# Reading a minibinder interface, swap by swap

Target, a glutamate synthase alpha subunit C-terminal domain-containing protein: MKEAIINADRAHYRLLNEMVHRALAEGAKRIILENVAGQRYIGDGLKGEDIEIVIRGTPGNDLAAFMDGPRIVVEGNAQDGVGNTMNRGEVIIYGDAGDILGYSMRGGRIFVRGNVGYRVGIHMKAYKDLFPVVIAGGGAKDFLGEYMAGGLLVVLGLDKGNDELVGDFVGTGMHGGSIFIRGEVDGGTLGKEVKIARPDEDDMTLLHRYLSDFCRYFDVNLEEILREPFLKLYPYTHRPYGRLYAY

Starting minibinder, 67 residues: MKRIEDMDIDEVIDEMADLFHKEFNEGNLSDEDWDIFRQLLNRWAQLDPDFAYLLRYIGFEDLFDDD

This is the structural model for those sequences.
């Protein structure tokens, strides 16, 4: 596997993405970006399934927007809009991420070891044969899964102790997909459109698949995670073919 | 390309994805491409009013800078 190392210090996001494109055109499959300090749009619109970008530093907003296949690994924190409208690929964040993560995401996976912000998973979809997945290792803030139409959204609460796992208005506007929260939530924090259940066998098989990868990436014990019961949140009026948003 | 005013949200997203791919993987967008991108954003805002609200958090305005 050919590897390229790119110094992002003081590079404008257009120049940085141009350097990534050039490295890929020259045959690199693994690209290490050093000294990343707030550059927006890293990896945006990239295609290819055997490409890995490793980010040392903090990428700016809209990391991996419209991405279609590559893997991006952030060794530290990311900011807002991670995976905006992503179709395929993976984004693996060892730190925290910000708000609006996974907005309009149609496929791929976003795994965050730490906490995420407000409105995570907003408008997540399942488009054609794609299935979007978001897993937060820590907690999330208000409006988790807002207007979610498809996919899988998981909050593990690994470092929360007695703190709340999620904020208010969970699943507001939700009409498809599933939210899984490891632990308990106050019923008063839920949006009006959601119903609570314990996961069934198919749910646990699905969770096991994605949590196995999450645990491998972050070196977390899968057996310990699965020991705590999960809550499943899904649309109150869920139908086999789904429903459009209420008008 | 289908007329932008006739597109649904998935068609808009597909076209924007092609423009993002071109900008960052094939070469810079032309001025005409940027104009199409603006029209697609406007169409997206028409189809999804929450998108218009969200632009201040995850907007793409920086992409229109000459810098």
């Amino acid at each position: 596997m050919k590897e390229a190392i790119i110094n992002a210090d003081r590079a404008h996001y257009r120049l940085l993405n141009e350097m990534v494109h050039r490295a890929l055109a020259e045959g690199a499959k693994r690209i290490i970006l050093e000294n990343v300090a707030g550059q927006r749009y890293i990896g945006d619109g990239l295609k290819g399934e055997d490409i890995e970008i490793v980010i040392r530093g903090t990428p700016g907003n809209d990391l991996a927007a419209f991405m279609d296949g590559p893997r991006i690994v952030v060794e530290g924190n990311a900011q807002d809009g991670v995976g905006n409208t992503m179709n395929r690929g993976e984004v693996i964040i060892y730190g925290d991420a910000g708000d609006i993560l996974g907005y309009s995401m149609r496929g791929g996976r976003i795994f965050v070891r730490g906490n995420v912000g407000y409105r995570v998973g907003i408008h997540m979809k399942a488009y054609k044969d794609l299935f979007p997945v978001v897993i937060a290792g820590g907690g999330a803030k208000d409006f988790l899964g807002e207007y979610m139409a498809g996919g899988l959204l998981v909050v593990l609460g690994l470092d929360k102790g007695n703190d709340e796992l999620v904020g208010d208005f969970v699943g507001t506007g939700m009409h498809g997909g599933s939210i899984f929260i490891r632990g308990e939530v106050d019923g008063g924090t839920l949006g009006k459109e959601v119903k609570i259940a314990r996961p069934d066998e198919d749910d646990m098989t699905l969770l096991h698949r994605y949590l196995s990868d999450f645990c491998r990436y972050f070196d977390v014990n899968l057996e310990e995670i699965l020991r705590e019961p999960f809550l499943k949140l899904y649309p109150y009026t869920h139908r086999p073919y789904g429903r459009l948003y209420a008008y | 390309m289908k007329r932008i005013e006739d597109m649904d949200i998935d068609e808009v997203i597909d076209e924007m994805a092609d423009l993002f791919h071109k900008e960052f993987n094939e070469g810079n967008l032309s001025d005409e491409d940027w104009d199409i991108f603006r029209q697609l954003l406007n169409r997206w805002a028409q189809l999804d009013p929450d998108f218009a609200y969200l632009l201040r958090y995850i907007g793409f305005e920086d992409l229109f800078d000459d810098d």

The site is mostly loops. There the target offers nonpolar surface at Y41, F66, I100 and Y103, acids such as D44, D80 and D99, and bases such as K47, R106 and R119. All structures here are computed, and effects on binding are judged from those models rather than measured.

## 1. D14E, A17G and Y53E

Assume D14E, A17G and Y53E are introduced into the binder. Is binding predicted to drop?

Prediction: Yes, it is predicted to drop.

In helix 1, E14 keeps the salt bridge to target R106 but loses the hydrogen bond to target Y127, while G17 only grazes target F66. In helix 3, E53 gives up the packing on target R119. Any of these losses could contribute. The start remains the working design.

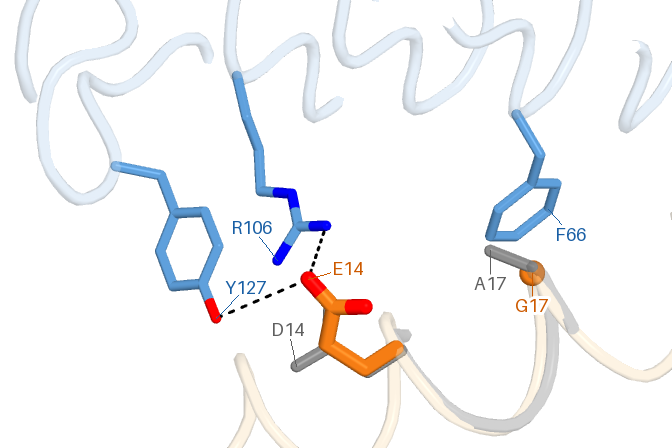
D14E and A17G near target F66, R106 and Y127, with old side chains gray, new ones orange and target residues blue. In every panel, a dashed line is a polar contact in that particular model; some don't hold up in repeat predictions, and the text doesn't count them.

## 2. F20H

Would the F20H variant improve on the working design?

Prediction: Yes, a computed improvement.

Histidine preserves this helix 1 position's packing on target D44 and F66 and adds a hydrogen bond to that aspartate. A polar ring probably suits a spot between an acid and an aromatic. The swap is carried forward.

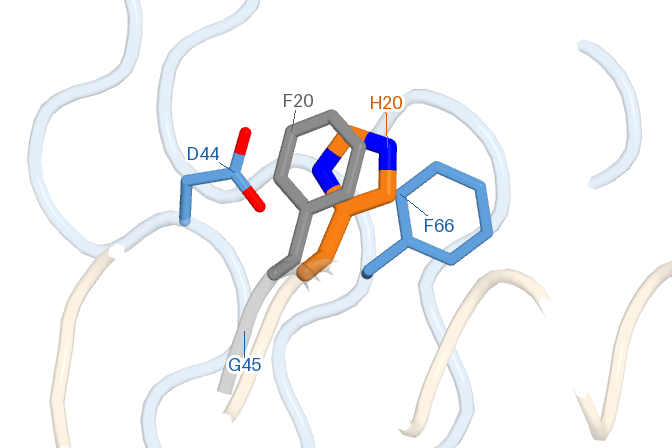
F20H beside target D44, G45 and F66.

## 3. W44R, L54F and I58T

Can you tell whether W44R, L54F and I58T together improve affinity?

Prediction: Yes, modelled affinity improves.

In helix 2, R44 trades packing on target F66 for hydrogen bonds to target T85 and S104. In helix 3, the larger F54 keeps target I100 and Y103 and reaches R119. T58 leaves target Y103 but makes a backbone hydrogen bond to target N84. The added polar contacts may help, though no swap can be credited alone. All three join the working design.

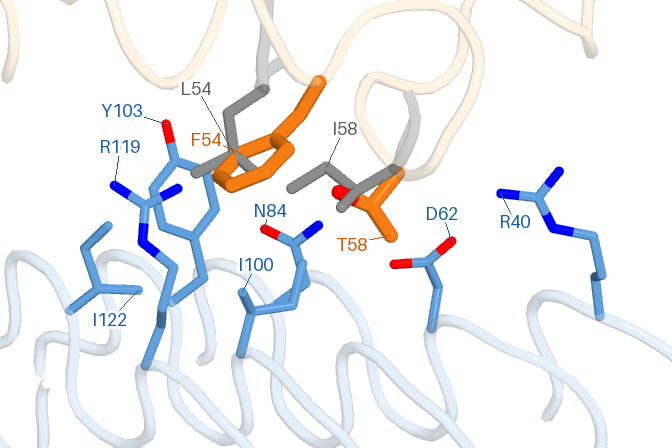
I58T and L54F among target N84, I100, Y103 and R119.

## 4. A17I

Does the A17I variant retain, exceed or fall short of the working design's binding?

Prediction: Its computed binding falls short.

I17 still meets target F66 and adds N87, but elsewhere binder Y57 and F60 lose contacts. The branched side chain may be bulky enough to shift how the binder sits. Alanine stays.

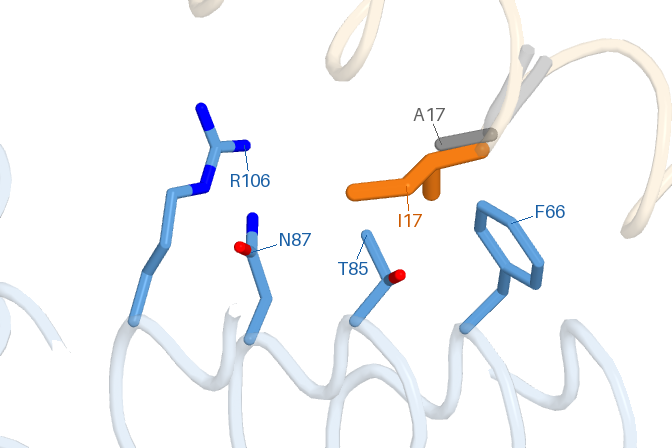
A17I near target F66 and N87.

## 5. F24L, F51W and F54Q

Is combining F24L, F51W and F54Q expected to enhance or reduce affinity?

Prediction: It is expected to reduce it sharply.

The variant cannot be placed reliably on the target, so its contacts are unknown. In the working design, helix 1's F24 rests against target Y13, N17, Y41 and D44, while binder F51 and F54 share target Y103. Reshaping all three rings plausibly disrupts that fit.

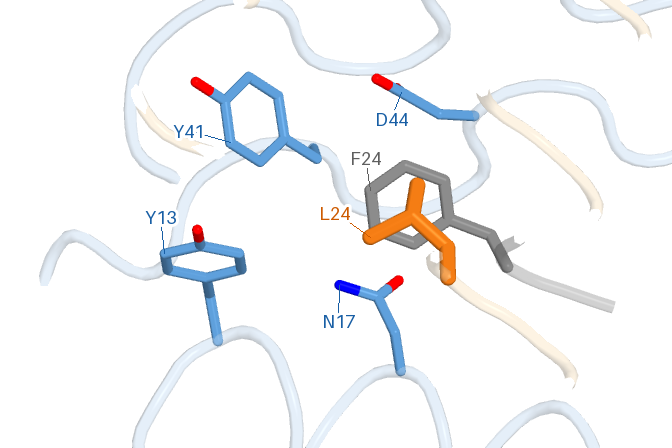
F24L with target Y13, N17, Y41 and D44.

## 6. H20R, F51V, Y57W and L63W

In your view, do H20R, F51V, Y57W and L63W push affinity up or down?

Prediction: Down, as modelled.

R20 forms a salt bridge with target D44, but the small V51 hardly reaches target Y103. W57 loses the hydrogen bonds to target R40 and D80, and W63, in the closing loop, lets go of target Y13, R14 and Y41. These losses seem to outweigh the new charge pair.

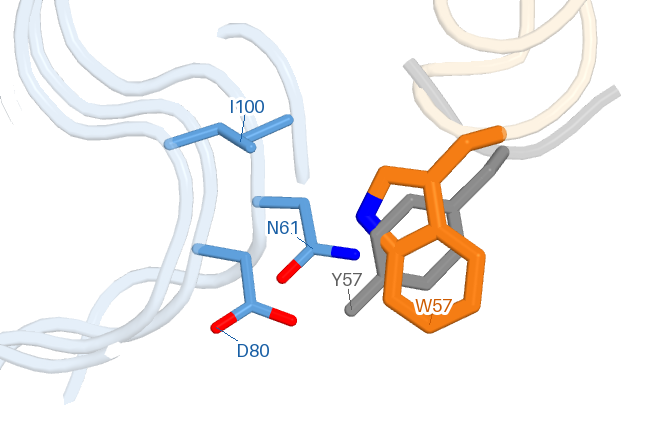
Y57W near target N61, D80 and I100.

## 7. Y57K

Suppose Y57K is introduced. Is binding predicted to drop?

Prediction: Yes, a drop is predicted.

From helix 3, lysine forms salt bridges with target D80 and D99. However, the backbone hydrogen bond to target R40 disappears, binder F60 loses some packing, and binder D50 comes close to the like-charged target E146. A good local charge match may carry costs elsewhere. The working design is unchanged.

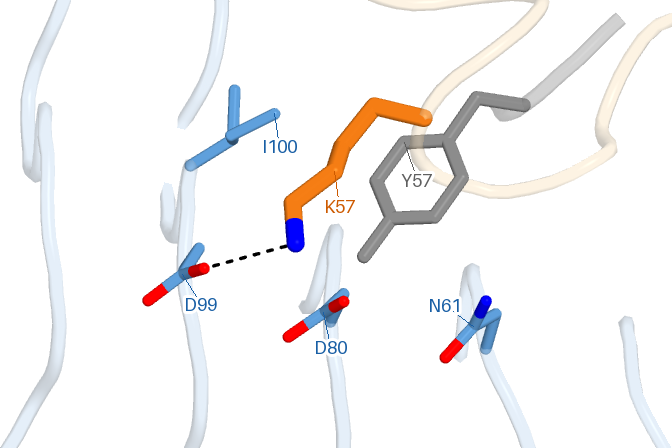
Y57K beside target D80, D99 and I100.

## 8. I13P, F24Y, N25D and F54L

Would a variant with I13P, F24Y, N25D and F54L improve on the working design?

Prediction: No, a large computed setback.

No dependable complex emerges. Proline could distort helix 1 where I13 lies against target T85 and R106. Aspartate also lacks the amide with which N25 can donate hydrogen bonds to the target backbone at D44 and G45. Neither suspicion can be separated from the effects of replacing both phenylalanines.

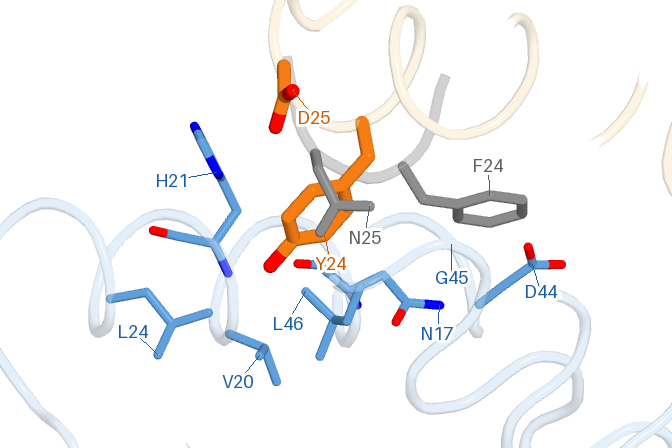
F24Y and N25D, laid onto the earlier design's pose, near target N17, H21, D44 and G45.

## 9. D10N, R44K, D48N and F60L

Could you say whether D10N, R44K, D48N and F60L improve affinity?

Prediction: No, modelled affinity drops steeply.

The binder's placement is again uncertain. Neutralizing D10 in helix 1 removes the charge that pairs with target R106 and K125, one plausible cause. The other swaps alter residues that touch target T85, Y103 and F66, so the blame may be shared.

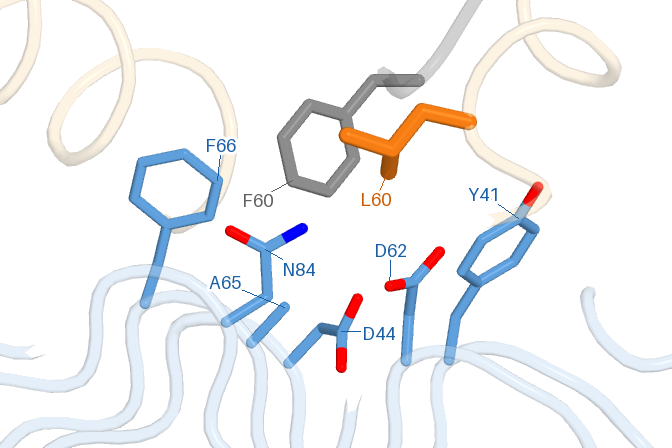
F60L among target Y41, A65, F66 and N84.

## 10. M16Y

Does the M16Y variant match, exceed or fall short of the working design's binding?

Prediction: Its computed binding falls far short.

Both side chains lean on target F66 from helix 1, so the local contact does not explain the result. Farther away, binder Y57 loses target R40, and binder L63 loses target Y13 and R14. Perhaps a rigid ring displaces neighbours that flexible methionine accommodates.

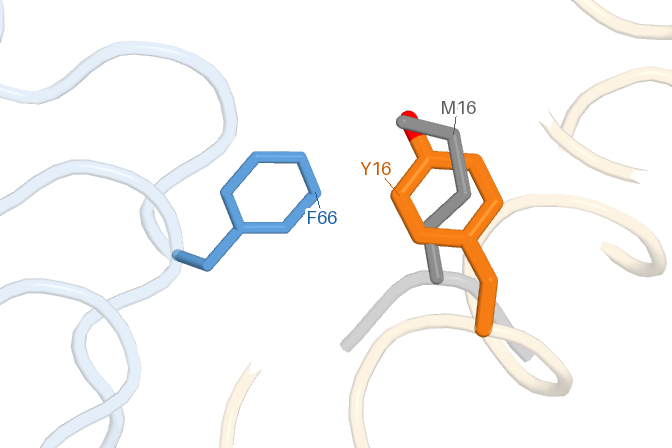
M16Y beside target F66.

## 11. D6E, F51Y, Y57K and F60A

Are D6E, F51Y, Y57K and F60A together expected to enhance or reduce affinity?

Prediction: They are expected to enhance it.

K57 again pairs with target D80 and D99, Y51 preserves the contacts with target Y103, and position 6 remains outside the interface. In the closing loop, A60 surrenders most of phenylalanine's packing. Since Y57K alone is a setback, its companions evidently matter; the smaller A60 might let the binder settle differently. All four enter the working design.

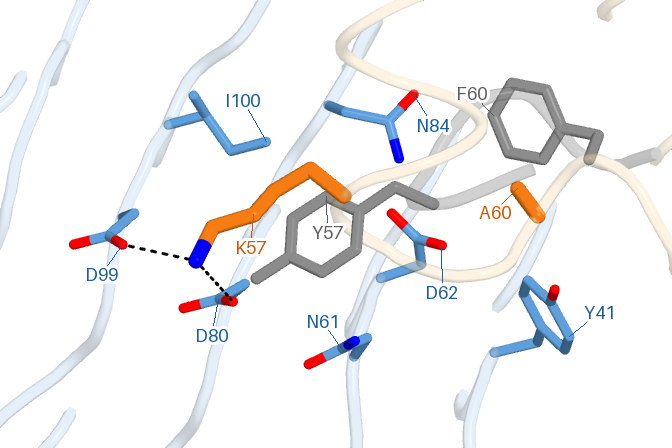
Y57K and F60A with target Y41, D62, D80 and D99.

## 12. H21D

Do you think H21D pushes the binder's affinity up or down?

Prediction: Down, in the model.

D21 gains a salt bridge with target K47 but loses histidine's hydrogen bond to the backbone of target G45. That bond may anchor helix 1 better than a charge pair with a flexible lysine. Histidine stays.

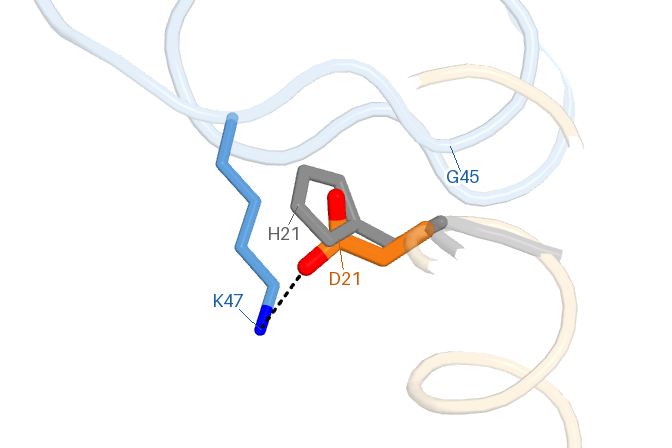
H21D near target G45 and K47.

## 13. I13Q, R44Y and D50I

Assume I13Q, R44Y and D50I are introduced. Is binding predicted to drop?

Prediction: No, it is predicted to stay about level.

Q13 adds hydrogen bonds to target S104 and K125, while Y44 loses the one to target T85. In helix 3, I50 lies against target I122 and Y147, giving up aspartate's polar links to target R119 and H123. Gains and losses may cancel, and the swaps are not kept.

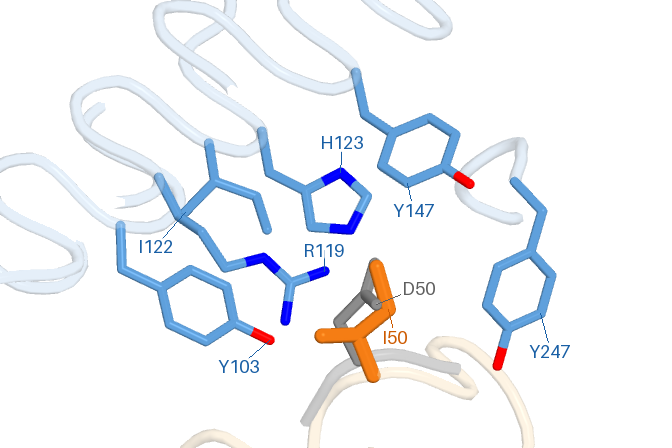
D50I among target R119, I122, H123 and Y147.

## 14. D14L, F54T and K57H

Would adopting D14L, F54T and K57H improve the working design?

Prediction: No, a computed setback.

L14 cannot supply aspartate's salt bridge to target R106 or its hydrogen bond to target Y127. The smaller T54 loses target N84, and H57 replaces the salt bridges to target D80 and D99 with hydrogen bonds. Poorer charge pairing is a likely contributor.

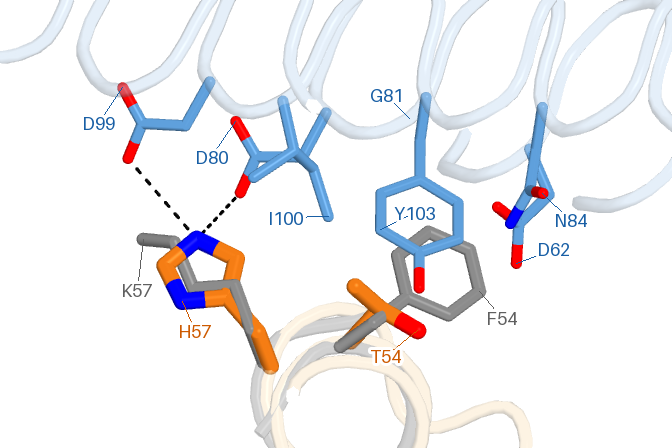
K57H and F54T near target D80, N84, D99 and I100.

## 15. F24Y, E26Q, Y51R and T58Y

Can you judge whether F24Y, E26Q, Y51R and T58Y improve affinity?

Prediction: No, predicted affinity falls greatly.

The model finds no trustworthy binding arrangement. E26 has no stable contact to lose, but Y51R removes a ring from beside target Y103. The tyrosines might also crowd the spots where F24 meets target Y41 and T58 meets target N61 and D62.

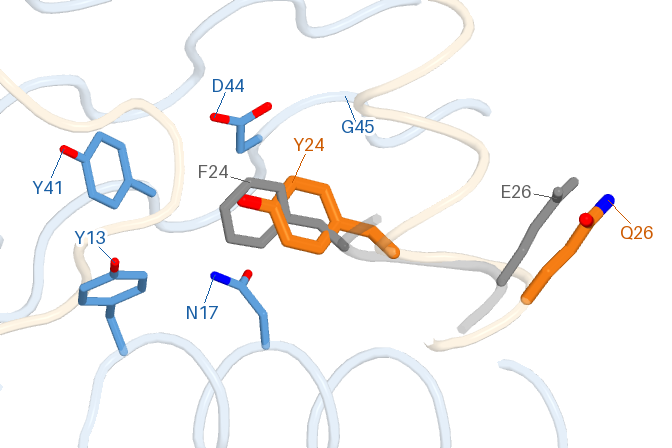
F24Y and E26Q, laid onto the earlier design's pose, with target Y13, N17, Y41 and D44.

## 16. Q46E

Does the Q46E variant retain, exceed or fall short of the working design's binding?

Prediction: It roughly retains the computed binding.

Neither side chain at this helix 2 position steadily touches the target, which probably explains the indifference despite some added contacts elsewhere. The swap is not kept.

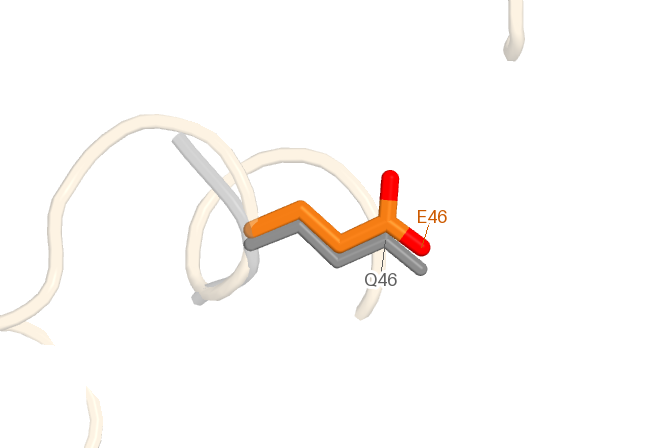
Q46E, with no target residue close enough to draw.

## What the predictions favor

The best design is variant 11, predicted to bind far better than the start. It carries D6E, F20H, W44R, F51Y, L54F, Y57K, I58T and F60A.

Final sequence: MKRIEEMDIDEVIDEMADLHHKEFNEGNLSDEDWDIFRQLLNRRAQLDPDYAYFLRKTGAEDLFDDD

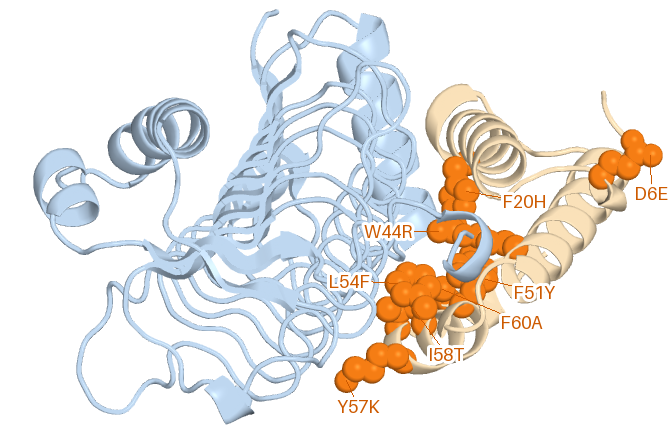
The whole final complex, with the target pale blue, the binder pale orange and side chains that differ from the start as orange spheres.

Along helix 1, the predictions favor acids at binder positions 10 and 14, facing target R106, and phenylalanine at 24, although that evidence comes from combined swaps. Single swaps give firmer support to methionine at 16 and alanine at 17 against target F66, and to hydrogen-bonding histidines at 20 and 21 beside target D44 and G45.

Elsewhere, the favored combinations put arginine at binder position 44 near target T85, rings at 51 and 54 against target Y103, threonine at 58 by target D62, and leucine at 63 on target Y13 and Y41. Lysine at 57 complements target D80 and D99, but comes out ahead only alongside other swaps.

The predictions argue against extra bulk at binder positions 16 and 17, and against assuming that a new salt bridge will repay the hydrogen bonds or packing it displaces.